Changing the Contacts Between a Nanobody and a Bacterial Thioesterase

The target is an acyl-CoA thioesterase from Acidobacteriota.

Target sequence: MGEPYCWRSRIRFSDTDASGRIHYSAMFRHMEAAEDEFLRTIGFPYAETEPASQLSFPRVHVEAQFVGPLHYDDEVETQVTVERVGESSFTLYFMSVANGAAVARGRITAVCMSIATQRSTPLPDGLAEALRAHRG

Starting binder, a nanobody, with residues numbered sequentially along the chain: EVQLVESGGGLVQAGGSLRLSCVASGIDIEDDELAWYRQPPGNERDWVATIFLGLRVYADSVKGRFTVSRDNAKNTLYLQMNSLEPEDTATYYCWDEDSKIWGQGTLVTVSS

In silico complex, binder last:
Amino acid sequence: MGEPYCWRSRIRFSDTDASGRIHYSAMFRHMEAAEDEFLRTIGFPYAETEPASQLSFPRVHVEAQFVGPLHYDDEVETQVTVERVGESSFTLYFMSVANGAAVARGRITAVCMSIATQRSTPLPDGLAEALRAHRG
Amino acid sequence: EVQLVESGGGLVQAGGSLRLSCVASGIDIEDDELAWYRQPPGNERDWVATIFLGLRVYADSVKGRFTVSRDNAKNTLYLQMNSLEPEDTATYYCWDEDSKIWGQGTLVTVSS
Repeated sequence: MGEPYCWRSRIRFSDTDASGRIHYSAMFRHMEAAEDEFLRTIGFPYAETEPASQLSFPRVHVEAQFVGPLHYDDEVETQVTVERVGESSFTLYFMSVANGAAVARGRITAVCMSIATQRSTPLPDGLAEALRAHRG
Repeated sequence: EVQLVESGGGLVQAGGSLRLSCVASGIDIEDDELAWYRQPPGNERDWVATIFLGLRVYADSVKGRFTVSRDNAKNTLYLQMNSLEPEDTATYYCWDEDSKIWGQGTLVTVSS
């Protein structure tokens, strides 16, 4: 159906700085978790896809923008959608909500690379098809 | 000239419905990240909803009652507001994240 995937997480004490606000780097960990679980939900978890096909998926662009406050113990809902599917790459878009308001937005771009040649290679057909089905 | 122009605001009784429109000119909004915000009297502008590609995200205060949508052929963003409450009274603004442009706003007043 193409509905955005939603991942739920909680801001842990170890995610925060001395002020009790989220440390900027912790949001990337939450986005990575959402990415991993999204790919699992569509049938292509990295843990299985990479070894089965002799591929790796280096992330060549990762960004996050904080647009609202996040503190220790906040529950965060992160929606994931596919922004772009290229021949050898894809971009996921993330939007996080906490306390009823938008708190973060971000993107991750991954490139499909052959382990053997260390060069980019086309996305597996099954993965590309699954990503396109979730593209908005 | 790039403009976003909201319309559809007005006076409505609690429990009623309104549909707001935001028409873009001078730009094509088809692939843009778009949002609705609202500013209650005497308060700051609050986020209401965002639409981007297949993503539609809502503030908790409006979830289940408001629906954001777009019509690319008309270059228009919509906000369908149902089950309106007096707390929804505000000036509603559309926002285009890509161009960084605000609309001028349309006033919605919900009477009890």

Every structure and every binding outcome described here is computed by a model, not measured at the bench.

Round 1. With D32N in CDR1 and G54S in CDR2, the binder may well bind the target about as before, according to the prediction. Binder residue D32 has no steady contact with the target, and neither does N32. G54 only grazes the target's P4, T81 and G136, whereas S54 hydrogen-bonds to T81 through both its backbone and its side chain. Nearby, the backbone of R56 gains a hydrogen bond to the target's Q79, and V57 reaches Q79 and V97. The contacts do not explain why these gains bring no predicted benefit. The starting binder remains the incumbent.

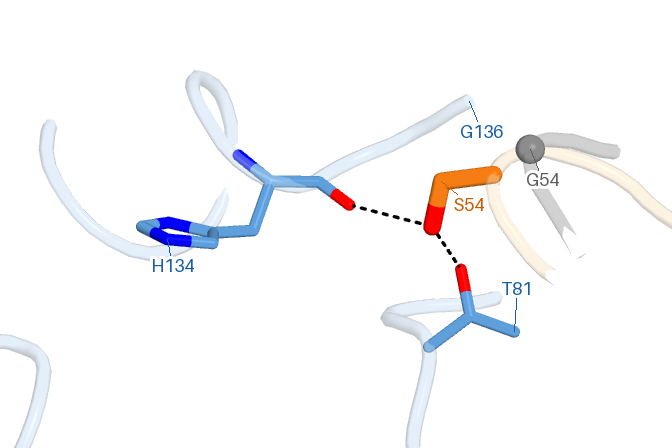
G54S, with the old side chain in gray, the new one in orange and target residues T81, H134 and G136 in blue. Throughout, dashed lines are the polar contacts of just the one model drawn; the description keeps to bonds found in a majority of the models.

Round 2. Against the target, E33A in CDR1 combined with L53Y and G54F in CDR2 makes for a far worse binder, by prediction. In the incumbent, E33 forms a salt bridge with the target's R105 and a hydrogen bond to Y93, while L53 lies against E83 and G136. The model finds no dependable placement for the variant, so its new contacts cannot be read. Alanine can offer neither the charge nor the hydrogen bond of E33, which probably contributes, but the three mutations are not separated. The incumbent stays.

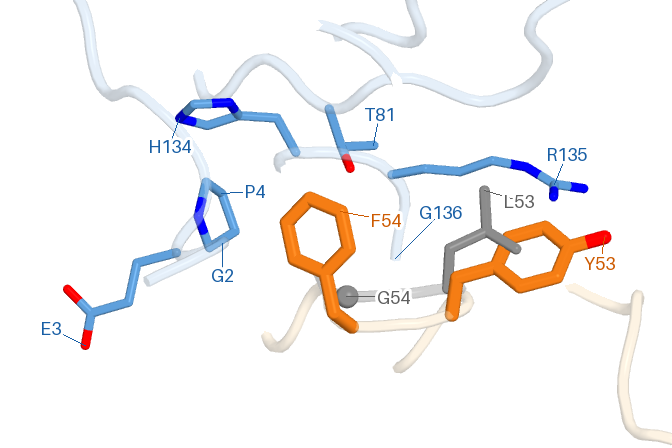
L53Y and G54F, with the variant laid onto the earlier design's pose, near target residues T81, H134, R135 and G136.

Round 3. When introduced into this binder, G54S and L55F in CDR2 together with E97W in CDR3 are predicted to impair binding to the target. L55 nestles against the target's T81, Y93 and M95, and E97 forms a salt bridge with R105. The variant's pose is too uncertain to show what F55 and W97 do instead. Phenylalanine is bulkier than leucine and may crowd its pocket, though the loss of E97's charge could matter as well. The incumbent is unchanged.

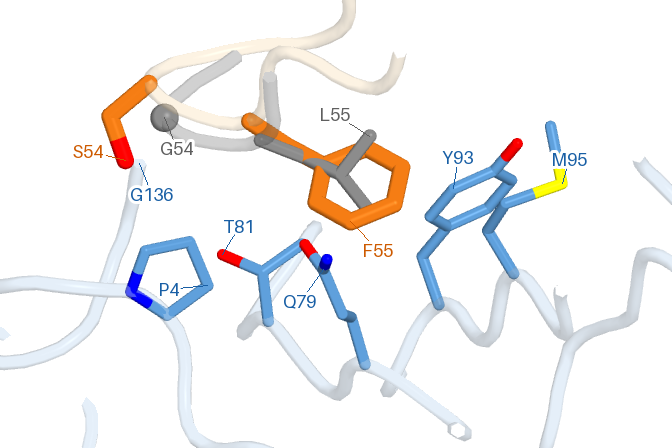
L55F and G54S, near target residues Q79, T81, Y93, M95 and G136.

Round 4. Put simply, G54L in CDR2 and E97Y in CDR3 make this binder stick to the target less tightly in the model's estimate. G54 has only light contact with the target's P4, T81 and G136, and E97 holds its salt bridge with R105. No trustworthy pose emerges for L54 or Y97. Tyrosine carries no negative charge to pair with R105, a likely cost, but the bulk added at position 54 may share the blame. The incumbent stays in place.

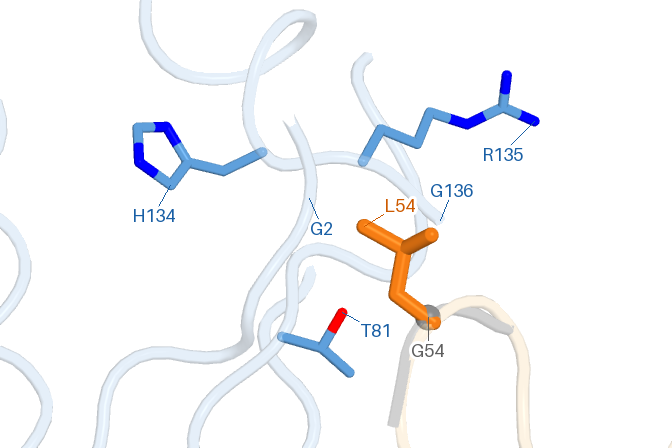
G54L, near target residues G2, T81, H134, R135 and G136.

Round 5. In the variant carrying F52K and G54S, both in CDR2, the predicted interaction with the target is strengthened. F52 lies against the target's E83 and Y93. K52 keeps both contacts and adds a salt bridge with E83, although it also sits near the like-charged R107. S54 hydrogen-bonds to T81, and the binder's D31 gains a salt bridge with R135. In exchange, W47 and T50 lose their contact with M95. The new charge pairing with E83 plausibly helps, but the pair of mutations is not split. This variant becomes the incumbent.

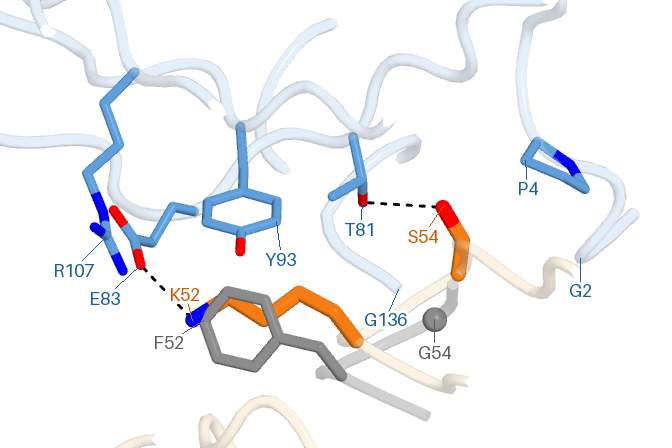
F52K and G54S, near target residues T81, E83, Y93, R107 and G136.

Round 6. If D32R and E33L in CDR1 are tested together with K52F and R56K in CDR2, the variant should come out far behind the incumbent, the model predicts. E33 and K52 form salt bridges with the target's R105 and E83, respectively, while the backbone of R56 hydrogen-bonds to Q79. D32 has no steady contact. The variant has no reliable pose. Leucine and phenylalanine cannot replace the two lost charges, which probably hurts, though four mutations at once leave their shares unknown. The incumbent stands.

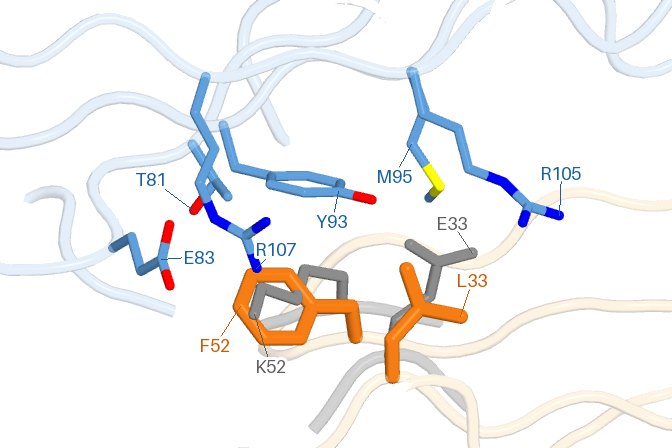
K52F and E33L, near target residues E83, Y93, R105 and R107.

Round 7. With E33N in CDR1 and V57A in CDR2, the binder may well bind the target less avidly, by prediction. N33 keeps the hydrogen bond to the target's Y93 but loses the salt bridge with R105. V57 rests against Q79, M95 and V97, and the smaller A57 only skims them. The binder's D31 also loses its salt bridge with R135, while T50 regains M95 and L55 reaches P4. Asparagine is polar but neutral, so the missing charge opposite R105 is a likely factor alongside the lost bulk at 57. The incumbent is kept.

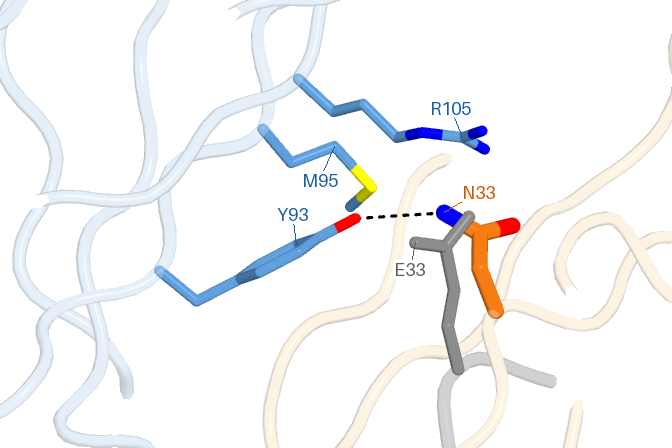
E33N, near target residues Y93, M95 and R105.

Round 8. Against the target, T50R and S54N, both in CDR2, make for a far worse binder in the model's view. T50 lightly touches the target's M95, and S54 hydrogen-bonds to T81. The variant's arrangement cannot be modelled with any assurance. A long, charged arginine is probably a poor neighbor for the greasy M95, but S54N changes the interface too, so the cause stays open. The incumbent remains.

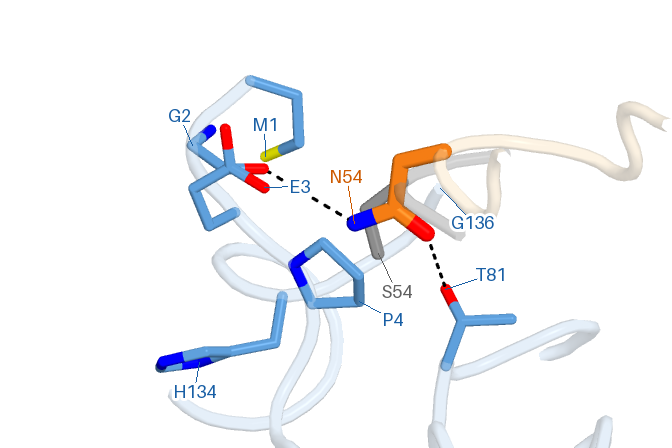
S54N, near target residues P4, T81, H134 and G136.

Round 9. When introduced into this binder, E33D in CDR1 and L53M in CDR2 are predicted to improve binding to the target. D33 is one carbon shorter than E33 yet keeps both the hydrogen bond to the target's Y93 and the salt bridge with R105. L53 lies against T81 and E83, and M53 holds these while also reaching R135. The binder's W47 and T50 regain contact with M95. Keeping the acid while extending the contact at 53 is a reasonable explanation, though the mutations are not tried singly. This variant is the new incumbent.

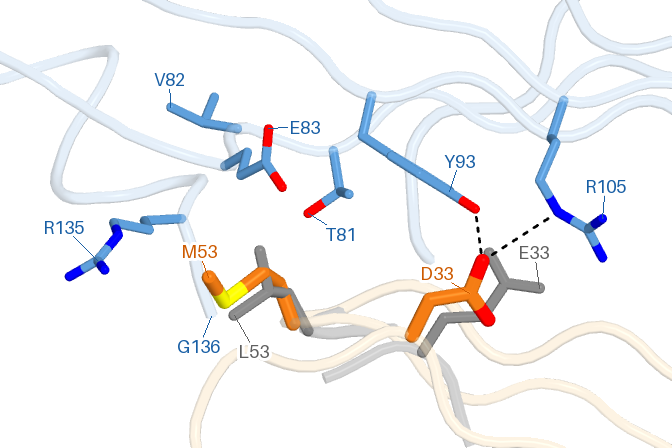
L53M and E33D, near target residues T81, E83, Y93, R105 and R135.

Round 10. Put simply, K52M and A59Q, both in CDR2, make this binder stick to the target far less tightly, as predicted. K52 pairs its charge with the target's E83 and also lies against Y93, while A59 makes only slight contact with G100. The model offers no secure pose for the variant. Methionine has a long chain but no charge, so the loss of the E83 salt bridge probably matters; A59Q may add to the damage. The incumbent carries on.

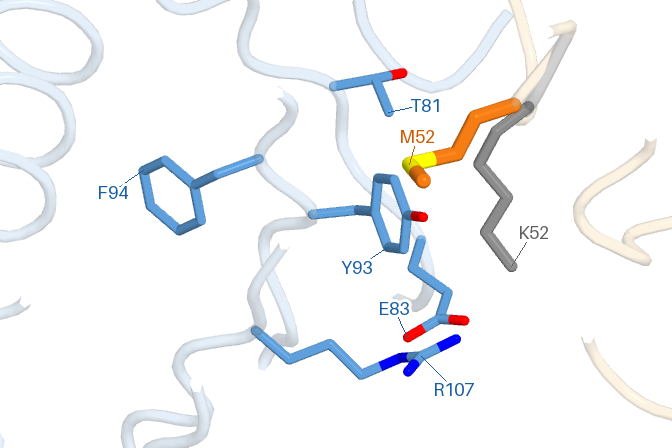
K52M, with the variant laid onto the earlier design's pose, near target residues E83, Y93 and R107.

Round 11. In the variant carrying K52R and L55I, both in CDR2, the predicted interaction with the target is far weaker. K52 forms the salt bridge with the target's E83, and L55 lies among Q79, T81, Y93 and M95. The new pose is too doubtful to interpret. Arginine keeps the positive charge and isoleucine stays greasy, so neither charge nor polarity accounts for the drop. The side chains' different shapes may be responsible, but the contacts do not settle it. The incumbent holds.

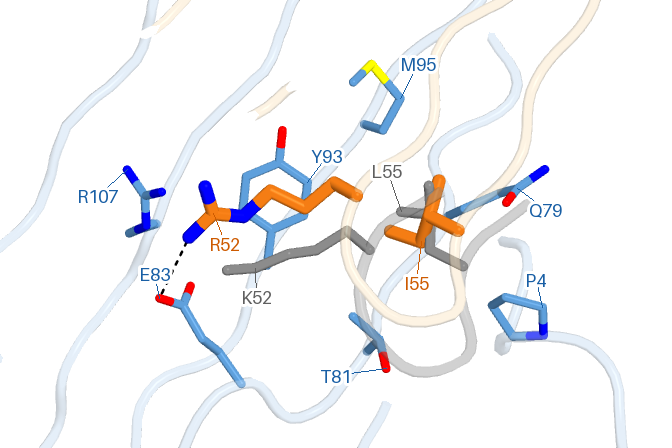
L55I and K52R, near target residues Q79, T81, E83, Y93, M95 and R107.

Round 12. If M53E and A59I, both in CDR2, are tested together, the variant should come out far behind the incumbent, by prediction. M53 rests against the target's T81, E83 and R135, and A59 just meets G100. The model cannot place the variant convincingly. A glutamate at 53 would bring negative charge near the target's E83, a likely source of repulsion, although R135 is also close and A59I is not tested apart. The incumbent is retained.

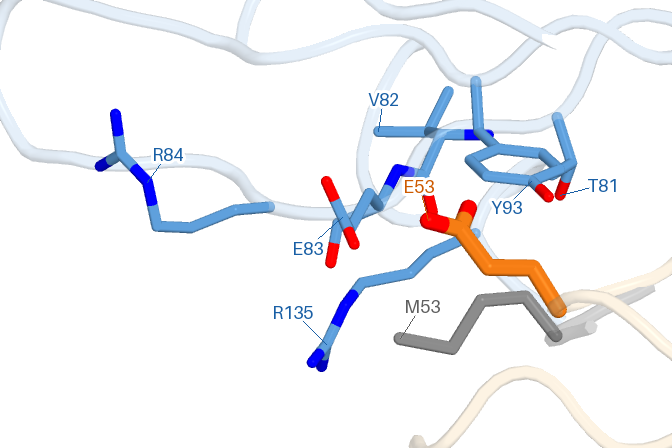
M53E, with the variant laid onto the earlier design's pose, near target residues T81, E83 and R135.

Round 13. With D33V in CDR1 and V57A in CDR2, the binder may well bind the target less avidly, the model suggests. D33 hydrogen-bonds to the target's Y93 and forms a salt bridge with R105; V33 merely leans on R105. A57 has only faint contact with M95 and V97 and loses Q79. Elsewhere, the binder's W47 lets go of M95 and K52 of E83, while M53 gains G136 and L55 gains P4. Valine has no charge to offer R105, a probable cost, with the lost bulk at 57 a second candidate. The incumbent stays.

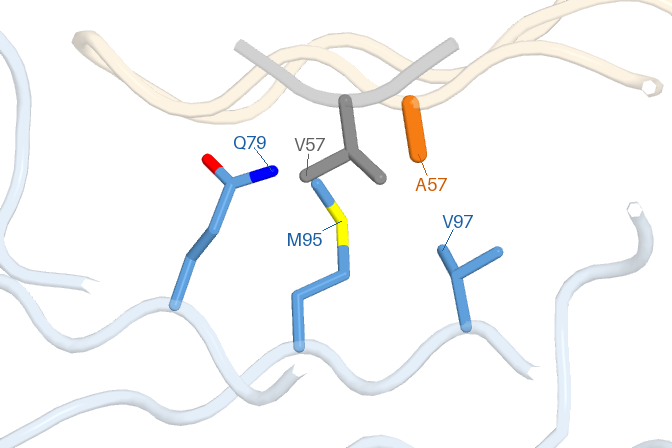
V57A, near target residues Q79, M95 and V97.

Round 14. Against the target, T50E, L55S and R56I, all in CDR2, make for a far worse binder, by prediction. T50 touches the target's M95, L55 lies against Q79, T81, Y93 and M95, and the backbone of R56 hydrogen-bonds to Q79. The variant yields no pose worth reading in detail. Serine is small and polar, so it probably gives up much of L55's greasy contact, but T50E and R56I cloud the verdict. The incumbent is unchanged.

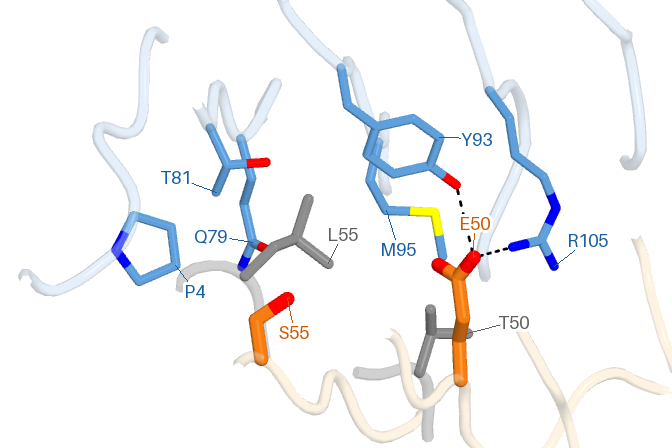
L55S and T50E, near target residues Q79, T81, Y93, M95 and R105.

Round 15. When introduced into this binder, V57W in CDR2 with E97W and K100Q in CDR3 is predicted to improve binding to the target. W57 hydrogen-bonds to the target's Q79 and covers Y93 and M95, though it leaves V97. W97 gives up E97's salt bridge with R105 but spreads over E63, Q65, Y93, R105, G106 and R107 and hydrogen-bonds to Q65. Q100 lightly touches Q65, where K100 has no steady contact. The binder's T50 loses M95, and S54 its backbone hydrogen bond to T81. The broad aromatic surfaces probably outweigh these losses; which mutation contributes most is unknown. This variant becomes the incumbent.

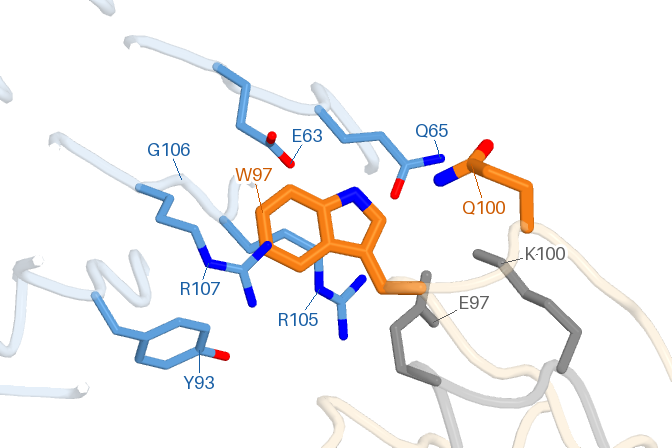
E97W and K100Q, near target residues E63, Q65, Y93, R105, G106 and R107.

Round 16. Put simply, D33Q in CDR1, M53S and A59V in CDR2, and D98E in CDR3 make this binder stick to the target far less tightly, by prediction. D33 and D98 form salt bridges with the target's R105 and R107, M53 lies against E83 and G136, and A59 brushes G100. No firm pose is available for the variant. Glutamine is neutral, so losing the charge opposite R105 is a likely contributor, but none of the four mutations is isolated. The incumbent remains.

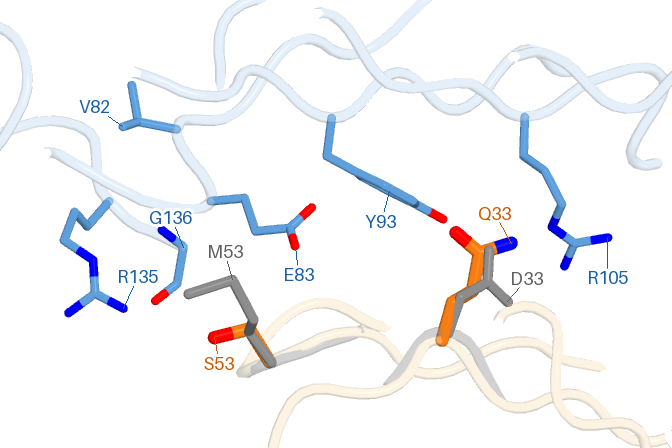
D33Q and M53S, with the variant laid onto the earlier design's pose, near target residues E83, Y93, R105, R135 and G136.

Round 17. In the variant carrying D31E, D32R and L34M in CDR1 and A59V in CDR2, the predicted interaction with the target is strengthened. E31 forms a salt bridge with the target's R135, which D31 does not do in the incumbent. V59 lies against A101, where A59 only touches G100. Positions 32 and 34 have no steady contact before or after. The binder's T50 regains M95, and the S54 side chain hydrogen-bonds to the backbone of G136, though D98 now sits near the like-charged E63. The added charge pair and greasy contact plausibly help, without showing which counts more. This variant becomes the incumbent.

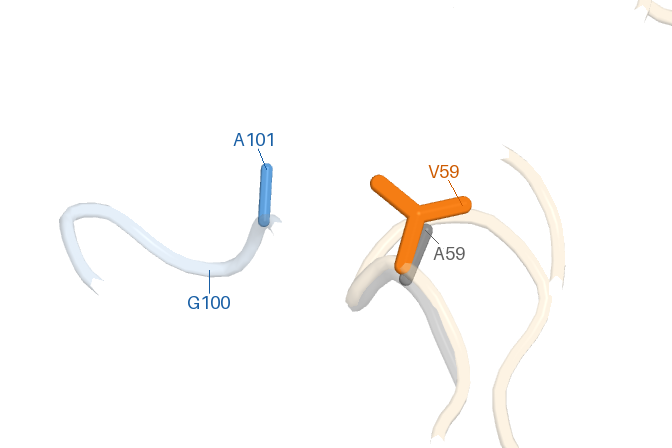
A59V, near target residues G100 and A101.

The overall best is the round 17 variant, predicted to bind far better than the starting binder.

Final binder sequence: EVQLVESGGGLVQAGGSLRLSCVASGIDIEERDMAWYRQPPGNERDWVATIKMSLRWYVDSVKGRFTVSRDNAKNTLYLQMNSLEPEDTATYYCWDWDSQIWGQGTLVTVSS

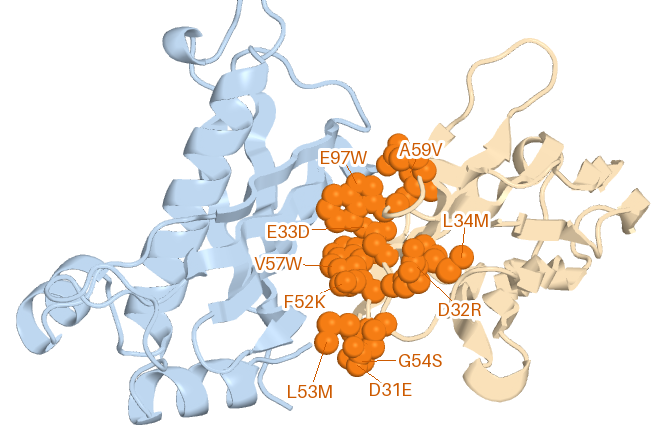
The whole final complex, with the target in pale blue, the binder in pale orange and the side chains that differ from the start as orange spheres.

What this target wants from a binder, as far as the predictions go, is a set of well-placed charges around a greasy and aromatic core. Position 33 favors a short acid: aspartate meets the target's R105 and Y93, and every neutral replacement appears in a weakened variant. Position 52 favors lysine, facing E83; phenylalanine, methionine and arginine all appear in weaker combinations, so positive charge alone may not be enough.

Position 53 favors methionine over the tyrosine, glutamate and serine tried there, and position 55 is best left as leucine. At 54, serine suits the final design, but its benefit depends on its companions. Position 57 favors bulk, with tryptophan covering Q79, Y93 and M95, while alanine accompanies losses twice. Position 97 can take tryptophan, which spans the patch from E63 to R107, yet the same residue also appears in a weakened variant, so context matters. Valine at 59 likewise appears in both a weakened and a strengthened variant.

The predictions advise against charged residues at 50, beside M95, and against disturbing 56, whose backbone bonds to Q79 in several designs. W47, D60 and W95 also touch the target in the final model but are never varied, so their importance is untested. Since every round changes at least two residues, these preferences are leads to be tested one mutation at a time.